The target is a PucR C-terminal helix-turn-helix domain-containing protein from Actinomycetes: MLDVATQFNDVGIFDLNDLGLRVAMAGEPELGTLLVQRYLAPVNVQGDFGTELITTLREYFVAERQIARAARKLGIHPNSMRYRLHRFEEIVDVSLEDPKVLTELWWALEYAYVHQNDVRIAVE

The starting binder is a nanobody: EVQLLESGGGLVQPGGSLRLSCAASGRTFSDYTMGWFRQAPGKGREFVATILSLTKKPYYGDSVKGRFTISRDNSKNTAYLQMNSLRAEDTAVYYCAALDSDSWLVGDKDYYDYWGQGTQVTVSS

The site is largely helical. It takes in target residues from Glu30 to Val45, along with Ile54, Ala112 and the loop residues Gln116 and Asp118. The nanobody's CDR2 lies along the stretch from target Thr33 to Val45 and hydrogen bonds to Gln37. CDR3 sets Trp104 among mostly nonpolar side chains and offers its backbone to target Asn44, while framework Phe47 rests against target Val45. Numbering is sequential along each chain and follows no antibody scheme. However plausible they seem, all the structures and binding effects here are computed, not measured.

The first variant is L52Q. In CDR2, Leu52 sits against target Gln37 and Ala41. The swap is predicted to be strongly deleterious, and the binder can no longer be placed reliably. Glutamine is similar in size but polar, so it probably makes a poor cover for the alanine's methyl group.

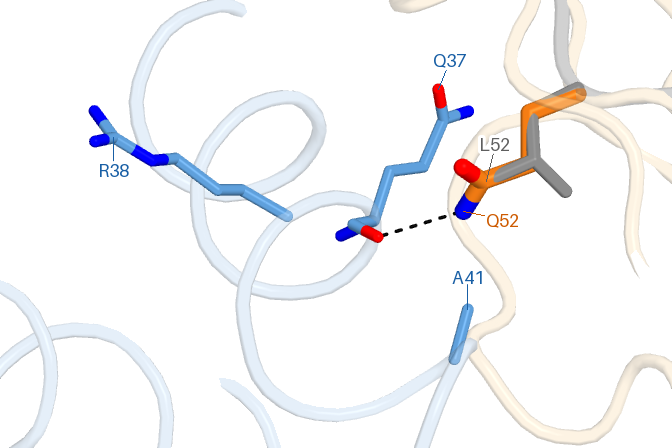
L52Q is shown with the old side chain in gray, the new one in orange, and target Gln37, Arg38 and Ala41 in blue. Each close-up shows one of several predicted models, with close polar atoms joined by dashes; the text follows the consensus of the predictions, so the two can differ.

T55S+Y59R also alters CDR2. Thr55 touches target Gln37 and shares a backbone hydrogen bond with it, while Tyr59 covers target Pro42 and Val45. Predicted affinity falls sharply, with no trustworthy model of the complex. A charge facing proline and valine is a plausible cause, though this variant cannot separate the two swaps.

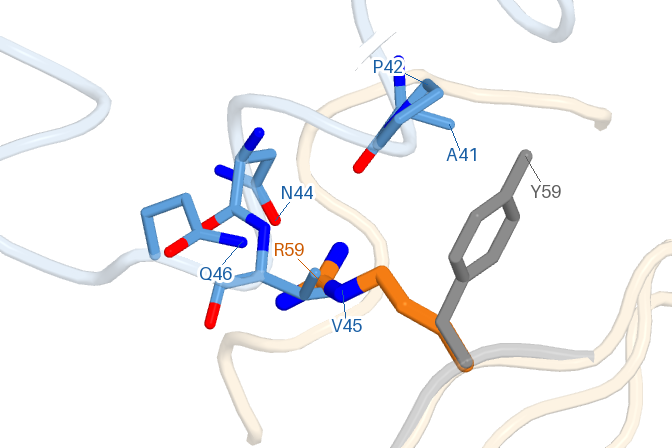
Y59R is laid onto the earlier design's pose, beside target Ala41, Pro42, Asn44 and Val45.

Y59L changes only the tyrosine over target Pro42 and Val45. The calculation favors it, and it becomes the running best. Leu59 keeps both partners and adds target Ala41, although binder Val106 loses its contact with that alanine. A compact, branched hydrocarbon seems to fit this nonpolar surface better than a flat ring.

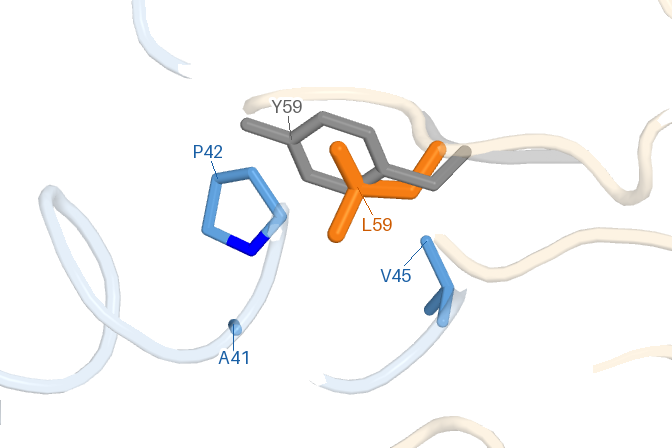
Y59L is shown with target Ala41, Pro42 and Val45.

L52Y+T55R replaces the leucine on target Gln37 and Ala41 and the threonine that now touches target Gln37 and Arg38. The pair is far inferior by the score and yields no dependable pose. Tyrosine may be too bulky, or the new arginine may be repelled by Arg38, but there are no contacts with which to check either idea.

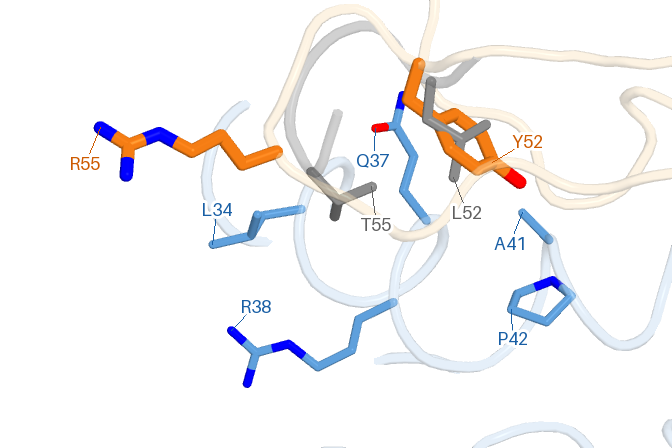
L52Y+T55R is laid onto the earlier design's pose, near target Leu34, Gln37, Arg38 and Ala41.

L59R exchanges the leucine that covers target Ala41, Pro42 and Val45. It is expected to hurt badly, and again the binding geometry is uncertain. Arginine at 59 is therefore enough to undo the predicted complex without T55S. The likely reason is that this patch offers a charged group nothing to replace the water it must shed.

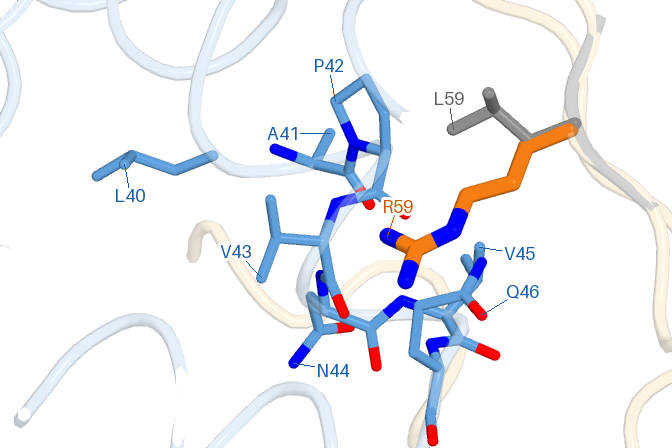
L59R is laid onto the earlier design's pose, among target residues Leu40 to Gln46.

G107V adds a side chain in CDR3, where Gly107 makes a backbone hydrogen bond to target Asn44. The swap is predicted to be neutral and is not kept. Valine preserves the bond and leans on target Asn44 and Val45. There appears to be room here, but filling it brings no clear gain.

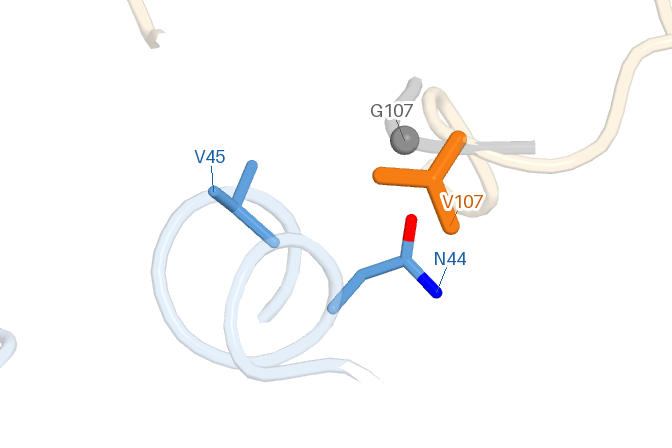
G107V is shown beside target Asn44 and Val45.

L105F concerns a CDR3 leucine that only grazes target Asn44 in the running best. Predicted affinity hardly moves, so leucine stays. The ring lies against target Asn44 and Val119, binder Asp102 gains a backbone hydrogen bond to target Gln116, and binder Val106 regains target Ala41. The contacts do not explain why these additions count for so little.

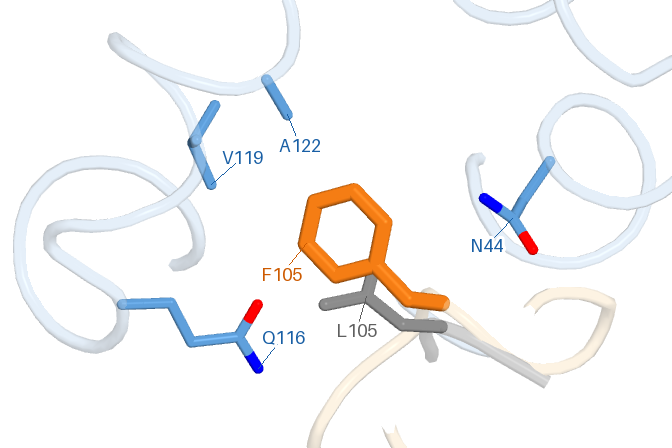
L105F is shown with target Asn44, Gln116, Val119 and Ala122.

D102N+W104Y changes two CDR3 residues. At this stage Asp102 touches target Thr33, and Trp104 nestles among target Val36, Leu40, Ala41, Asn44 and Ala112. The pair is predicted to be beneficial and joins Y59L in the running best. Asn102 keeps the aspartate's contact, while Tyr104 keeps the tryptophan's partners and reaches target Ile54, as the tryptophan did in the starting design. The smaller ring may seat better, or a neutral amide may be easier to bury than a carboxylate. Neither swap can be credited alone.

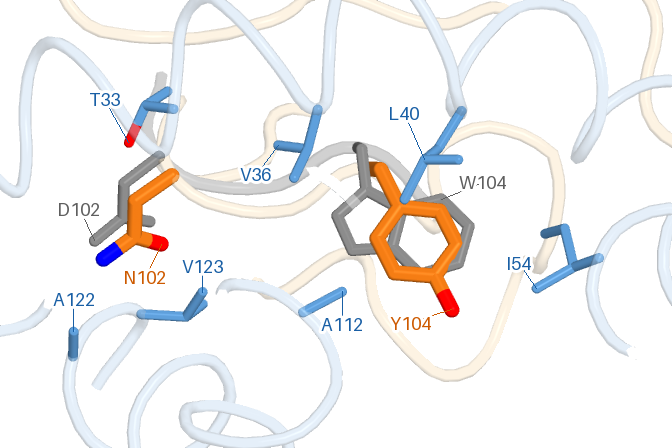
D102N+W104Y is shown with target Thr33, Val36, Leu40, Ile54 and Ala112.

D100G removes a CDR3 side chain that has no lasting contact with the target. The calculation is indifferent, and the running best stands. Glycine makes no stable contact either, which suggests that the charge at this position matters little to the interface.

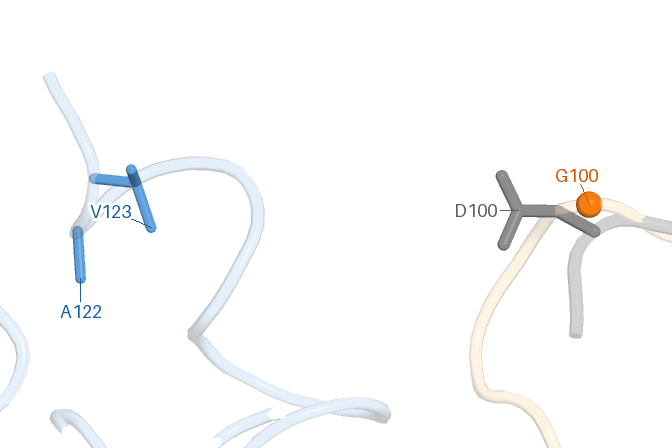
D100G is shown with target Ala122 and Val123.

T55H+S103E pairs a swap at Thr55, which touches and bonds to target Gln37, with one at Ser103, a CDR3 residue without a regular partner. Predicted affinity falls. His55 keeps the threonine's contacts and adds target Arg38, while Glu103 merely brushes Gln37. Elsewhere, binder Asn102 loses target Thr33 and binder Tyr104 loses target Asn44. A disturbed CDR3 may be the cost, and either swap could be responsible.

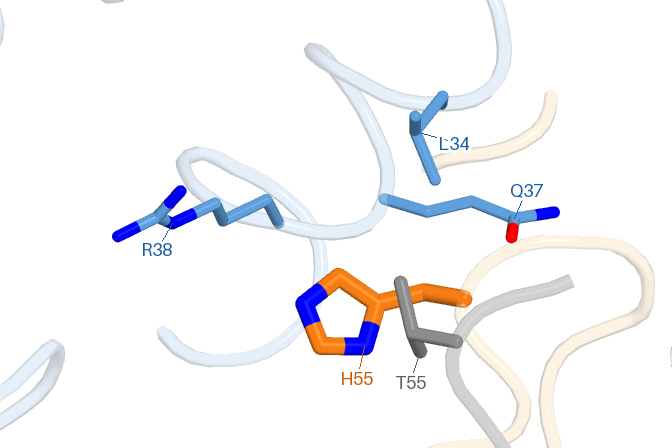
T55H is shown with target Leu34, Gln37 and Arg38.

L105R returns to the leucine that skims target Asn44. This variant is superior by the score and becomes the running best. Arg105 forms a salt bridge with target Asp118, and binder Asn102 and Tyr104 both gain backbone hydrogen bonds to target Gln116. Since phenylalanine added packing here to no effect, the gain probably comes from pairing charges, which may also draw CDR3 toward the target loop. Compare position 59, where the same side chain faces a nonpolar patch.

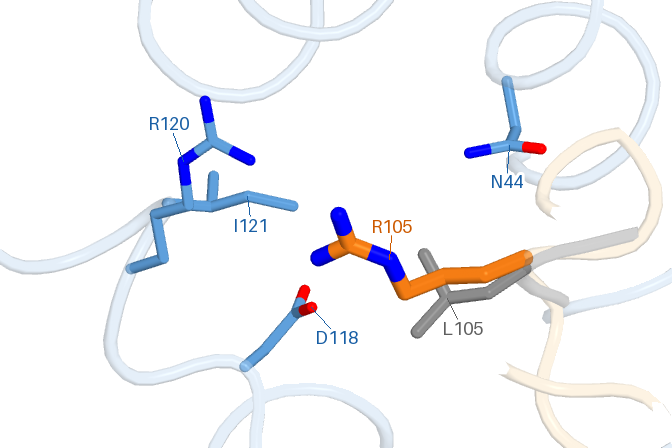
L105R is shown with target Asn44, Asp118, Arg120 and Ile121.

L54G alters a CDR2 leucine that lies on target Thr33 and Leu34 and makes a backbone hydrogen bond to Gln37. It is disfavored by the calculation. Glycine retains the bond but none of the packing. Binder Thr55 and Asn102 also lose their packing on the helix, and Tyr104 loses its bond to target Gln116. The leucine side chain thus seems both to bury surface and to steady the wider interface.

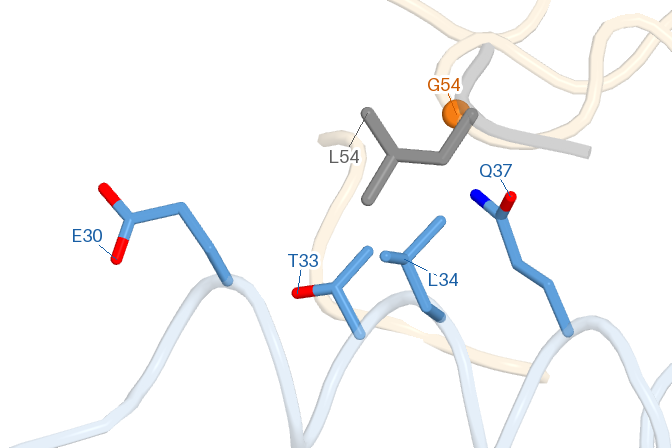
L54G is shown with target Glu30, Thr33, Leu34 and Gln37.

L52V+S103N shortens the leucine on target Gln37 and Ala41 and replaces a serine now in faint contact with target Gln116. The result is predicted to be neutral, and neither swap is carried forward. Val52 reaches only Gln37, and Asn103 finds no regular partner. Binder Thr55 lets go of Gln37 and Tyr104 loses its bond to Gln116, while Asn102 picks up target Tyr111. Set beside the glutamine and tyrosine variants, this suggests that position 52 tolerates a smaller side chain that remains aliphatic.

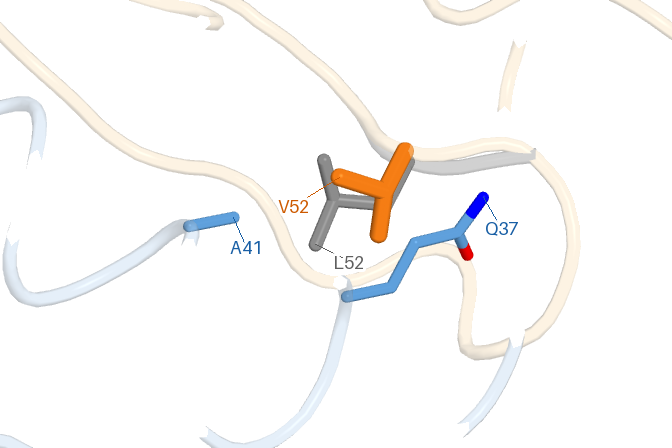
L52V is shown with target Gln37 and Ala41.

T33N changes the binder's own Thr33, in CDR1, which lies just within reach of target Gln37. It is expected neither to help nor to hurt, and the threonine stays. Asn33 does hydrogen bond to Gln37, but such a bond may do little more than replace one to water.

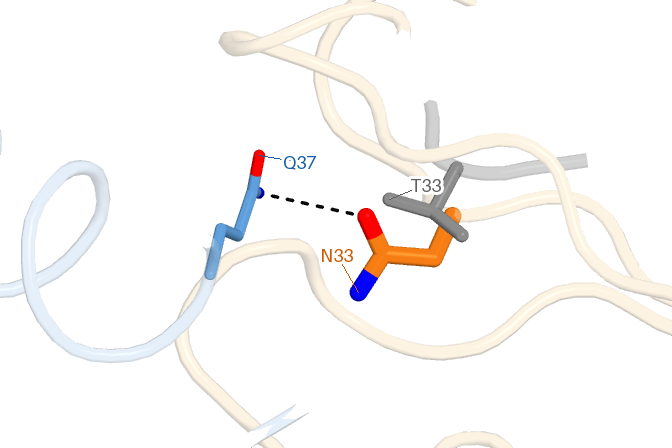
The binder swap T33N is shown with target Gln37.

S101G+D110N changes two CDR3 residues that have no consistent hold on the target. Predicted affinity stays level, and the running best is unchanged. Gly101 gains a backbone hydrogen bond to target Gln37, and Asn110 grazes target Arg120. Meanwhile binder Thr55, Asn102 and Tyr104 lose packing on target Gln37, Thr33 and Val36, respectively, so gains and losses may cancel.

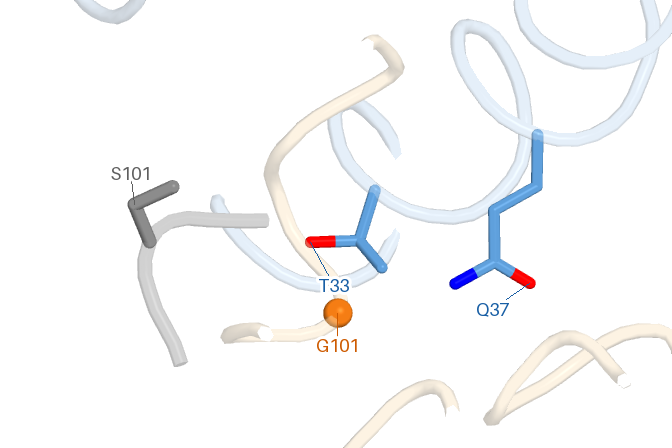
S101G is shown near target Thr33 and Gln37, with the old binder laid onto the new pose.

S103N+D110N combines swaps at the serine that brushes target Gln116 and the aspartate that has no partner. The variant is about equal by the score and is set aside. Neither asparagine engages the target steadily, although binder Asn102 gains target Tyr111. Both positions appear peripheral enough to accept a small amide.

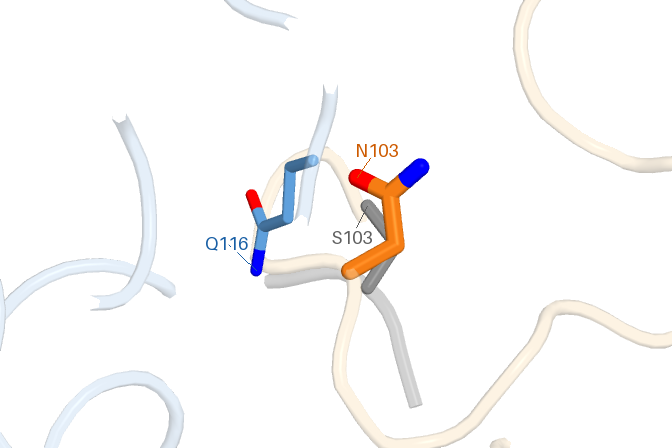
S103N is shown with target Gln116.

R105G+V106Y replaces the arginine paired with target Asp118 and the neighboring valine, which touches target Ala41 and makes a backbone hydrogen bond to Asn44. The pair is predicted to be deleterious. Gly105 only skims Asn44, and the salt bridge is gone. Tyr106 keeps the valine's contacts and spreads onto target Val36 and Gln37, and binder Ser101 gains a backbone bond to target Thr33. However, binder Asn102 loses target Thr33 and Gln116, and Tyr104 loses Asn44. The added packing probably cannot repay the lost charge pair, though the tyrosine's bulk may itself share the blame.

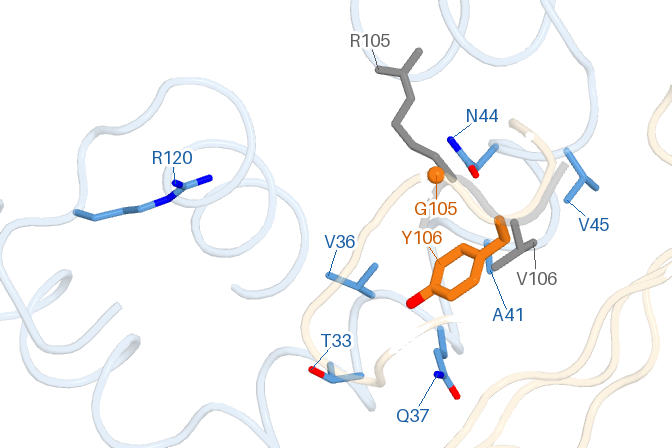
R105G+V106Y is shown with target Val36, Gln37, Ala41, Asn44 and Arg120.

S101G now comes alone, at the CDR3 serine with no steady partner. The calculation finds little difference, and serine is retained. The backbone bond to target Gln37 reappears, as do the packing losses at binder Thr55, Asn102 and Tyr104. That trade therefore seems to belong to the glycine, with D110N contributing little to the earlier pair.

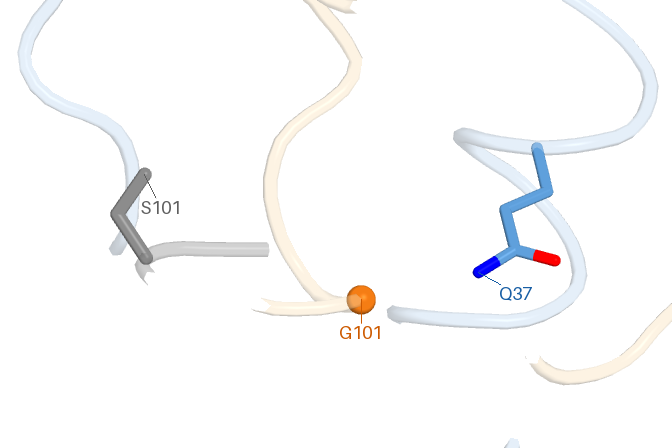
S101G is shown beside target Gln37, with the old binder laid onto the new pose.

The best design overall carries Y59L+D102N+W104Y+L105R. Its predicted affinity is far above that of the start, and its interface is modelled with confidence.

Its sequence is: EVQLLESGGGLVQPGGSLRLSCAASGRTFSDYTMGWFRQAPGKGREFVATILSLTKKPLYGDSVKGRFTISRDNSKNTAYLQMNSLRAEDTAVYYCAALDSNSYRVGDKDYYDYWGQGTQVTVSS

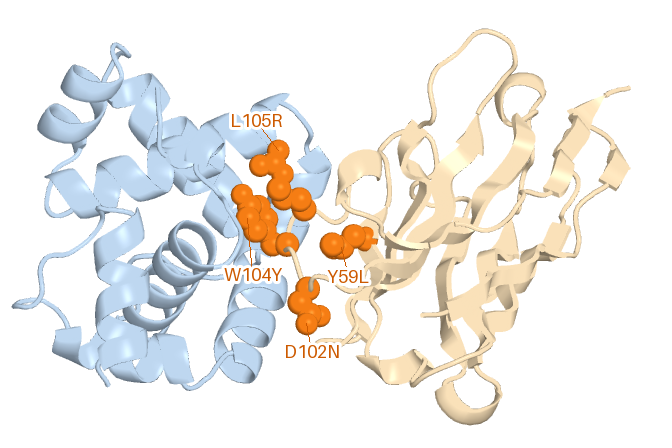
The whole final complex is shown with the target in pale blue, the binder in pale orange, and the side chains that differ from the start as orange spheres.

Against this target, the predictions favor aliphatic side chains along CDR2: Leu52 on target Gln37 and Ala41, Leu54 on target Thr33 and Leu34, and Leu59 on target Ala41, Pro42 and Val45, with framework Phe47 also covering Val45. Hydrogen bonds tie binder residues 53 to 55 to target Gln37, and binder residues 106 and 107 to target Asn44.

In CDR3, the favored design has an aromatic ring at 104 among target Val36, Leu40, Ile54 and Ala112. Tyrosine there is favored in combination with Asn102, and in the final model it also hydrogen bonds to target Asp118. Position 105 does best with a long, positive side chain that can reach the same aspartate.

The calculation disfavors glutamine at 52, glycine at 54 and arginine at 59, as well as the pairs L52Y+T55R, T55H+S103E and R105G+V106Y. Extra contacts at binder positions 33, 101 and 107 leave predicted affinity about where it was. What the predictions reward is matched chemistry, with well-fitted nonpolar groups on the helical surface and a positive charge at the target's loop aspartate.